# A nanobody against a DUF503 domain-containing protein

Target, a DUF503 domain-containing protein from an Acidimicrobiia bacterium: MHVLAVVYDLHIPGCQSLKERRSVLRPVLSGVARRFSVSVAETGHNDLWQRAEVGVAVVSGQTSQCRTLADELDRYMWSIPEIEVVGSTAHWLNTDE

Starting nanobody, numbered sequentially along the chain: EVQLLESGGGLVQPGGSLRLSCAASGRLSDLFSMAWFRQAPGKERELVSEIYWNGKTRYADSVKGRFTISRDNSKNTLYLQMNSLKPEDTAVYYCNALDFEEPGTSNYWGQGTLVTVSS

A model of the two together, with the target as the first chain:
Amino acid sequence: MHVLAVVYDLHIPGCQSLKERRSVLRPVLSGVARRFSVSVAETGHNDLWQRAEVGVAVVSGQTSQCRTLADELDRYMWSIPEIEVVGSTAHWLNTDE
Amino acid sequence: EVQLLESGGGLVQPGGSLRLSCAASGRLSDLFSMAWFRQAPGKERELVSEIYWNGKTRYADSVKGRFTISRDNSKNTLYLQMNSLKPEDTAVYYCNALDFEEPGTSNYWGQGTLVTVSS
């Protein structure tokens, strides 16, 4: 069993309130959830207007499926005009069952 | 269904230019993005450039300022203008089309065109 977690560090240019921040992030989270078979959540920077951390996790029996999904997710995240991807970090969690 | 055919590869001297073309067949109206990838011998395939449905573009750092992606919807054709070519740009270049369904993803690949940059 292979688990890949990807942590996205995001910038929300010009955002001036936590309410505005939520209105940008909610469609991002739902868009990921709708298009990919993954768990997705906001995981950090919740008190900053122009920053967000978004975590994504996927499980598969094959590392290649996780890599394919991560590549497609990366292309999706870079397409979103309301955010800027500052960085992403992948973390592998493998179980030796 | 989308079928992709690359052309325009060849041998060129360092500092030269080439324009790659990718003719698409089938239905393109729902595509999320089109992209160019490349794979050099002994290396993993890497994203070179991408153009999204909304016109946003993306470039690998190694090609910024030298390569330009564009699309002509009337001709169903994707282009990559490659200027100031370097030996490090030698690779097989692949056209790619990506479509997101809900749920699911369709990834379409061409057969590739070889670009060789050598003195």

Every structure and binding outcome here comes from computation, not from experimental measurement.

## The CDR2 and CDR3 loops

Does K56→V make the starting nanobody a better binder?

Prediction: No, a far worse one. In CDR2, the binder's K56 hydrogen-bonds to the backbone of target W78. Valine's short, nonpolar side chain cannot make that bond, which may contribute, but the mutant has no reliable bound structure to confirm this. The starting design remains the current lead.

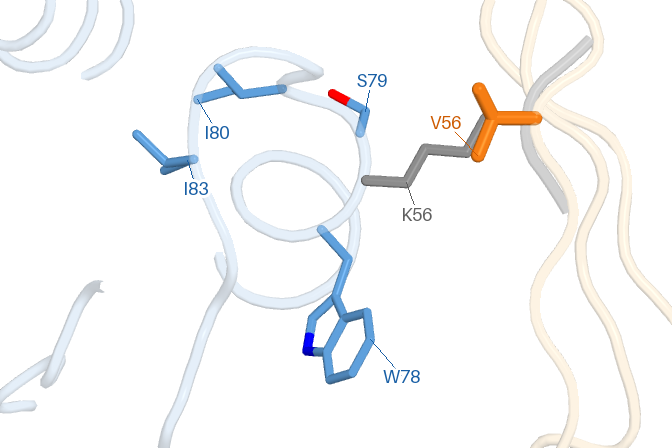
K56→V overlaid on the earlier pose, with the old side chain gray, the new one orange, and target W78, S79, I80 and I83 blue. The close-ups each come from a single predicted structure, whose polar contacts are dashed; only those that persist from model to model count as bonds in the text.

Where does the P103→S mutant stand relative to the current lead?

Prediction: Ahead of it, so the replacement is carried forward. The CDR3 proline only grazes target R34, and serine makes no lasting contact. Binder Y52 gains packing against target R75, while binder E102 loses its salt bridge to target R34 and binder T105 its hydrogen bond to target E72. These contacts do not explain the gain, though removing a rigid proline may let the loop settle more comfortably.

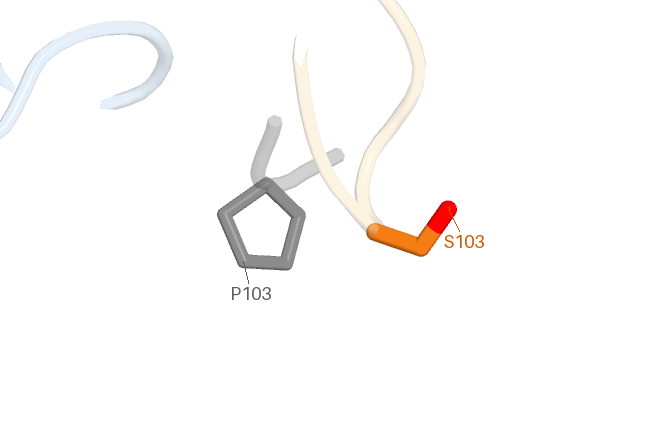
P103→S, with the old binder overlaid on the new pose and no target residue near enough to draw.

Before L98→S goes on the order sheet, does it hurt binding?

Prediction: Yes, binding suffers greatly. In CDR3, the binder's L98 rests against target R75, an arginine with a hydrocarbon stem beneath its charged tip. Small, polar serine probably leaves that stem uncovered, although the mutant cannot be placed on the target with confidence.

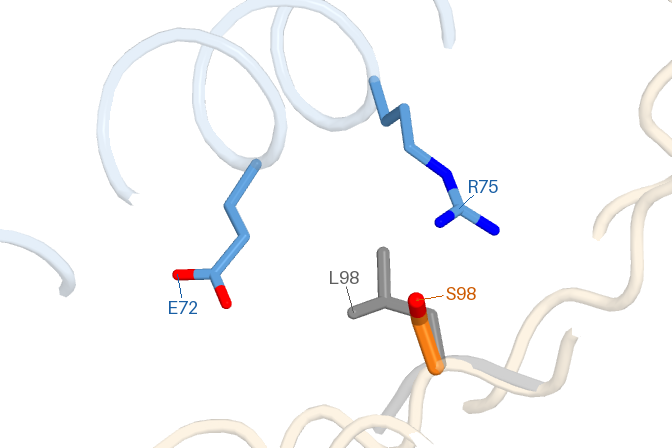
L98→S overlaid on the earlier pose, beside target E72 and R75.

Suppose L98→A were present. Would the nanobody become a poorer binder?

Prediction: Yes, a far poorer one. Alanine is nonpolar but lacks the reach that lets leucine cover target R75, and again no dependable complex emerges. Together, the two replacements suggest that this position needs bulk, with nonpolar character alone being insufficient. Leucine stays.

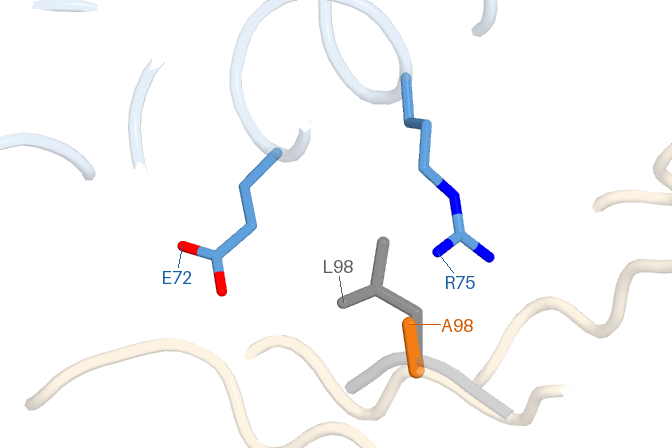
L98→A overlaid on the earlier pose, beside target E72 and R75.

## CDR1 and CDR3 along the target's helices

Which word fits the binding of the F32→Q mutant: stronger or weaker?

Prediction: Neither; it is about equal, and the current lead stands. The binder's F32, in CDR1, lies against target Y76 and S79, whereas glutamine finds no steady partner. Other contacts are traded: for example, binder K56 gains packing with target W78, while binder F37 loses its packing with target R75. The ring appears dispensable, perhaps because the rest of the interface adjusts.

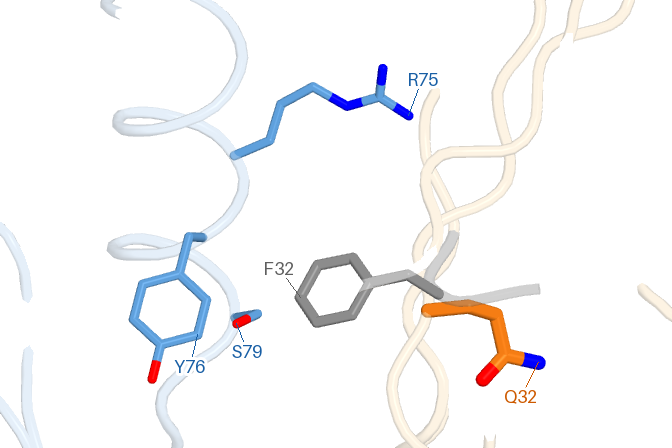
F32→Q with target R75, Y76 and S79.

Does T105→V make the current lead a better binder?

Prediction: Yes, it does, and valine is kept. The CDR3 threonine touches target E72, but in the mutant the nanobody shifts and valine sits against target R35 and F36. Exchanging a hydroxyl for a methyl plausibly suits that arginine stem and aromatic ring. Binder L98 also gains contact with target E72, binder F100 with target R75, and the backbone of binder E101 hydrogen-bonds to target R35. In exchange, binder F32 leaves target Y76 and S79, and binder F100 leaves target F36.

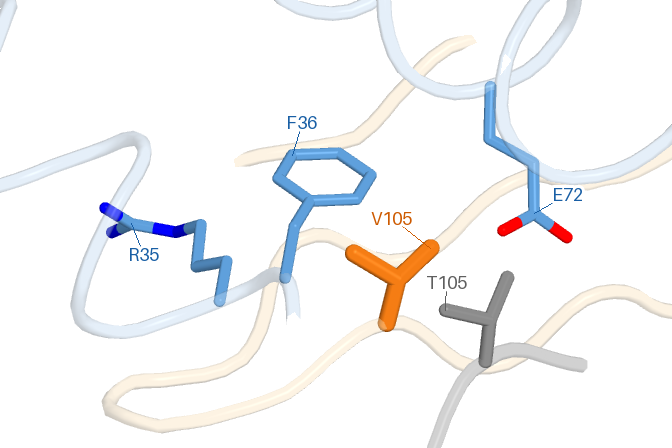
T105→V with target R35, F36 and E72.

## Around target Y76, W78 and S79

How does the K56→R mutant compare with the current lead?

Prediction: It falls behind. Arginine keeps the CDR2 lysine's hydrogen bond to the backbone of target W78 and adds one to the backbone of target I80, so the contacts do not account for the decline. Given the valine result as well, the site may prefer lysine's slender, flexible shape together with its charge.

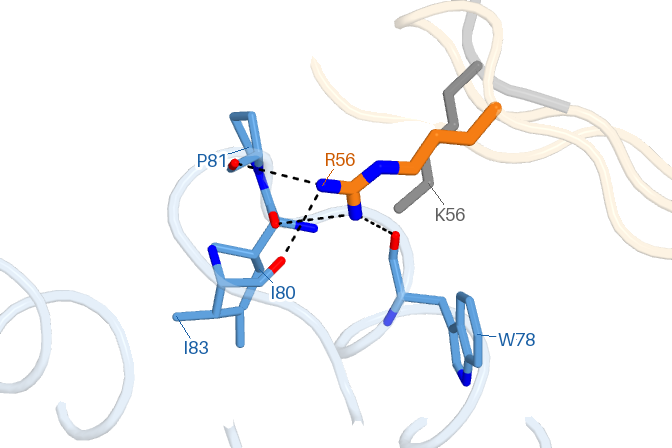
K56→R with target W78, I80, P81 and I83.

Before R58→K is ordered, is it expected to hurt binding?

Prediction: Yes, binding suffers. At this CDR2 position, both arginine and lysine form a salt bridge with target D74 and lean on target W78. The partners are unchanged, but arginine's flat guanidinium group may lie against a tryptophan ring better than lysine's compact amine does.

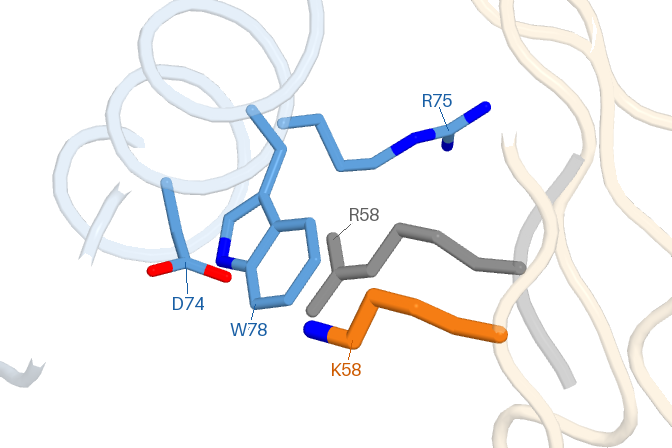
R58→K with target D74, R75 and W78.

If the current lead carried F100→Q, would it be a poorer binder?

Prediction: Yes, a much poorer one. The binder's F100, in CDR3, nestles against target R75, Y76 and S79, and glutamine trades this packing for a hydrogen bond to the backbone of target E72. Binder F32 regains its earlier contacts and binder N54 bonds to the backbone of target S79. However, binder L98 leaves target E72, and the backbones of binder E101 and E102 lose their bonds to target R35 and R34. The ring probably both covers the helix and positions the surrounding loop.

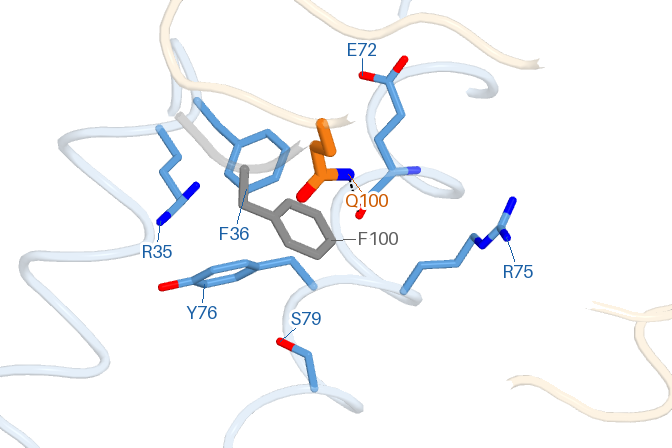
F100→Q with target R35, F36, E72, R75, Y76 and S79.

Is binding stronger or weaker with Y52→L?

Prediction: Stronger, and this mutant becomes the current lead. The CDR2 tyrosine contacts target R75, W78 and S79, while leucine keeps only the latter two. Binder F100 also loses touch with target R75, but binder E50, W53 and N107 gain packing against target W78, S79 and E72, respectively. Removing the bulky ring may let neighboring residues approach more closely.

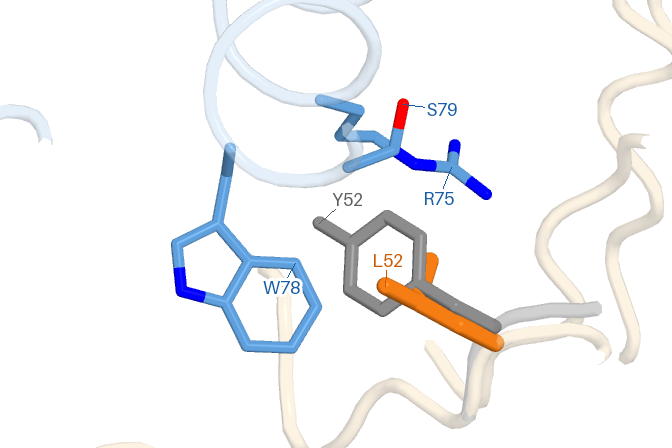
Y52→L with target R75, W78 and S79.

With binder L52 in place, does R58→K make a better binder?

Prediction: No, a far worse one. Binder R58 now rests on target W78 without the salt bridge, and lysine does likewise. Although binder F100 regains target R75, binder E50 loses its packing with target W78, binder K56 its hydrogen bond to that residue's backbone, and binder N107 its packing with target E72. Arginine is favored in both backgrounds, suggesting that its shape matters beyond its charge.

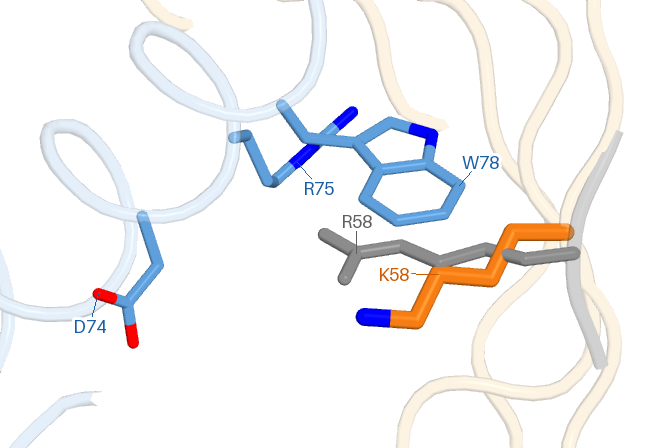
R58→K beside target D74, R75 and W78.

Where does the L52→S mutant stand against the current lead?

Prediction: Level with it, so leucine stays. Serine still touches target W78 and S79, and only the packing of binder N107 against target E72 is lost. This suggests that the earlier gain in CDR2 owes more to removing tyrosine than to leucine's hydrophobicity.

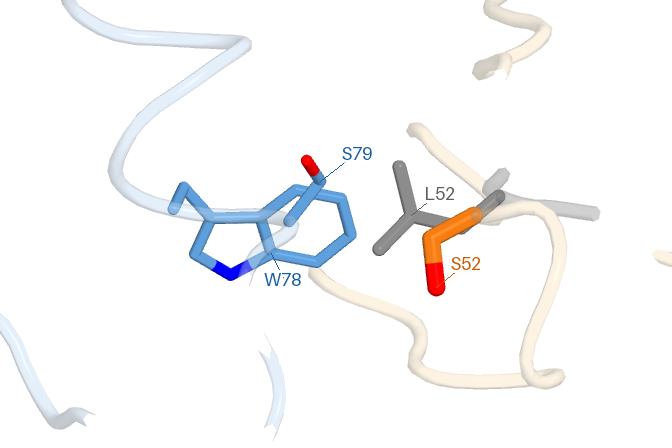
L52→S with target W78 and S79.

## Loops facing target R34–F36 and R75–S79

Before G104→S joins the order, does it harm binding?

Prediction: No, it is essentially neutral, and it is not adopted. Glycine and serine alike only brush target R34 and R35. This CDR3 position seems to have room for a small side chain but little for it to grip.

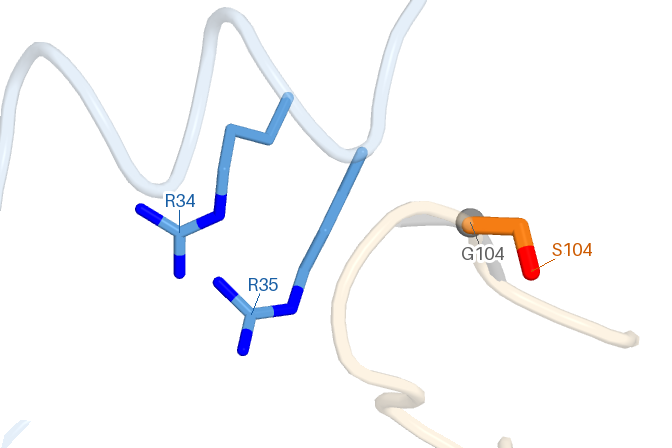
G104→S with target R34 and R35.

Suppose L52→N were introduced. Would the nanobody bind more poorly?

Prediction: No, about as well as before. Asparagine preserves leucine's contacts with target W78 and S79 and adds a hydrogen bond to the latter's backbone, while binder N107 loses its packing with target E72. The new bond may merely repay the cost of stripping water from the amide. The current lead is unchanged.

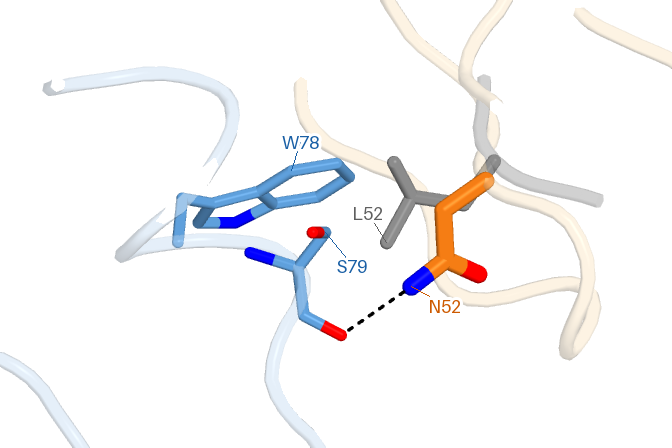
L52→N with target W78 and S79.

Stronger or weaker: which describes binding with S33→D?

Prediction: Much weaker. The binder's S33, in CDR1, hydrogen-bonds to target R75. Aspartate might seem a natural partner for arginine, yet the mutant yields no trustworthy bound arrangement. Binder E50 already forms a salt bridge with that arginine, so a second carboxylate may crowd the site or repel the first.

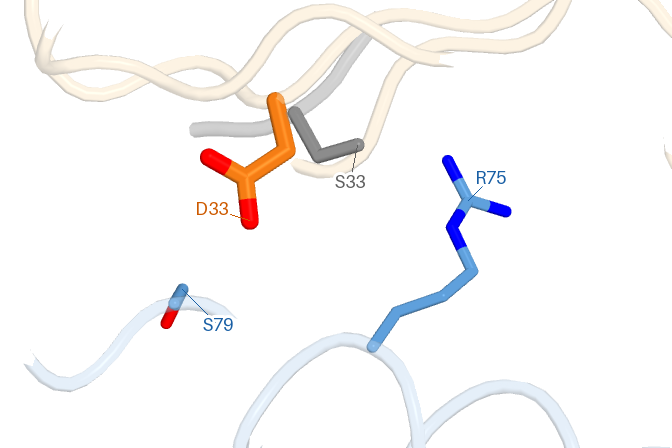
S33→D overlaid on the earlier pose, beside target R75 and S79.

Does V105→Y improve the current lead?

Prediction: No, it makes a worse binder. Tyrosine keeps valine's contacts with target R35 and F36 and adds packing and a hydrogen bond with target E72. Its CDR3 neighbors S103 and G104 also bond to the backbone of target R34. However, binder K56 loses its bond to the backbone of target W78, and binder N107 its packing with target E72. The large ring may win local contacts at the expense of the overall fit.

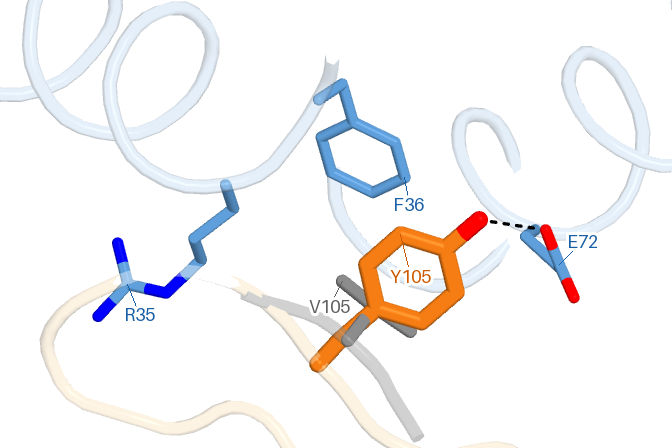
V105→Y with target R35, F36 and E72.

How does the S103→Y mutant stand relative to the current lead?

Prediction: Level with it, so serine stays. The CDR3 serine only skims target R34 and R35, whereas tyrosine lies against target R34. That added contact may be too exposed to water to matter much.

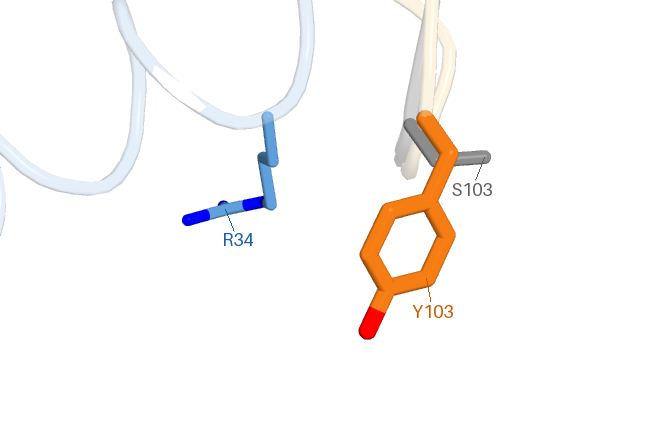
S103→Y with target R34.

Before T57→S is added to an order, would it hurt binding?

Prediction: No, it makes essentially no difference, and threonine is retained. Either residue at this CDR2 position scarcely reaches target W78, so threonine's extra methyl group probably contributes little.

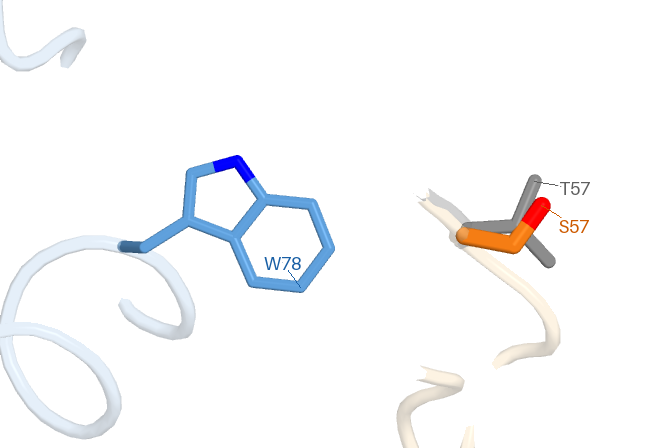
T57→S with target W78.

## The interface as a whole

The best design carries P103→S, T105→V and Y52→L. It is predicted to bind far better than the starting nanobody, and its interface is modelled with confidence.

Its sequence: EVQLLESGGGLVQPGGSLRLSCAASGRLSDLFSMAWFRQAPGKERELVSEILWNGKTRYADSVKGRFTISRDNSKNTLYLQMNSLKPEDTAVYYCNALDFEESGVSNYWGQGTLVTVSS

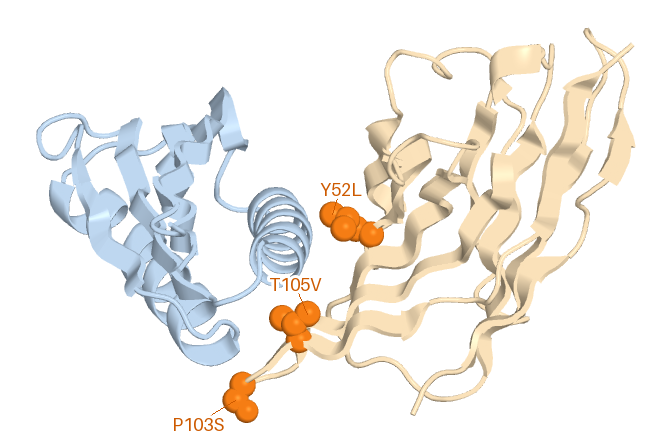
The whole final complex, with the target pale blue, the binder pale orange and the side chains that differ from the start as orange spheres.

The predictions favor a binder that surrounds target R75 with both polar and nonpolar partners. Binder E50 supplies a salt bridge, S33 and N96 supply hydrogen bonds, and F37 and L98 supply packing. Of these, only positions 33 and 98 are probed by replacement, and they favor small, neutral serine and bulky, nonpolar leucine, respectively. Nearby, binder F100 favors its aromatic ring against target Y76, and binder N107 bonds to target E72.

Around target W78, the predictions favor lysine at binder position 56, arginine at 58 and something smaller than tyrosine at 52, where leucine, serine and asparagine do about equally well. Toward target R34, R35 and F36, they favor compact, nonpolar valine at binder position 105 and serine or tyrosine in place of proline at 103, with the backbones of binder E101 and E102 providing hydrogen bonds. Binder positions 32, 57 and 104 tolerate the replacements tried.

The binder changes that the predictions disfavor are shrinking L98, putting aspartate at 33, glutamine at 100, valine at 56 or tyrosine at 105, and treating lysine and arginine as interchangeable at 56 and 58. An extra hydrogen bond alone is no assurance of better predicted binding.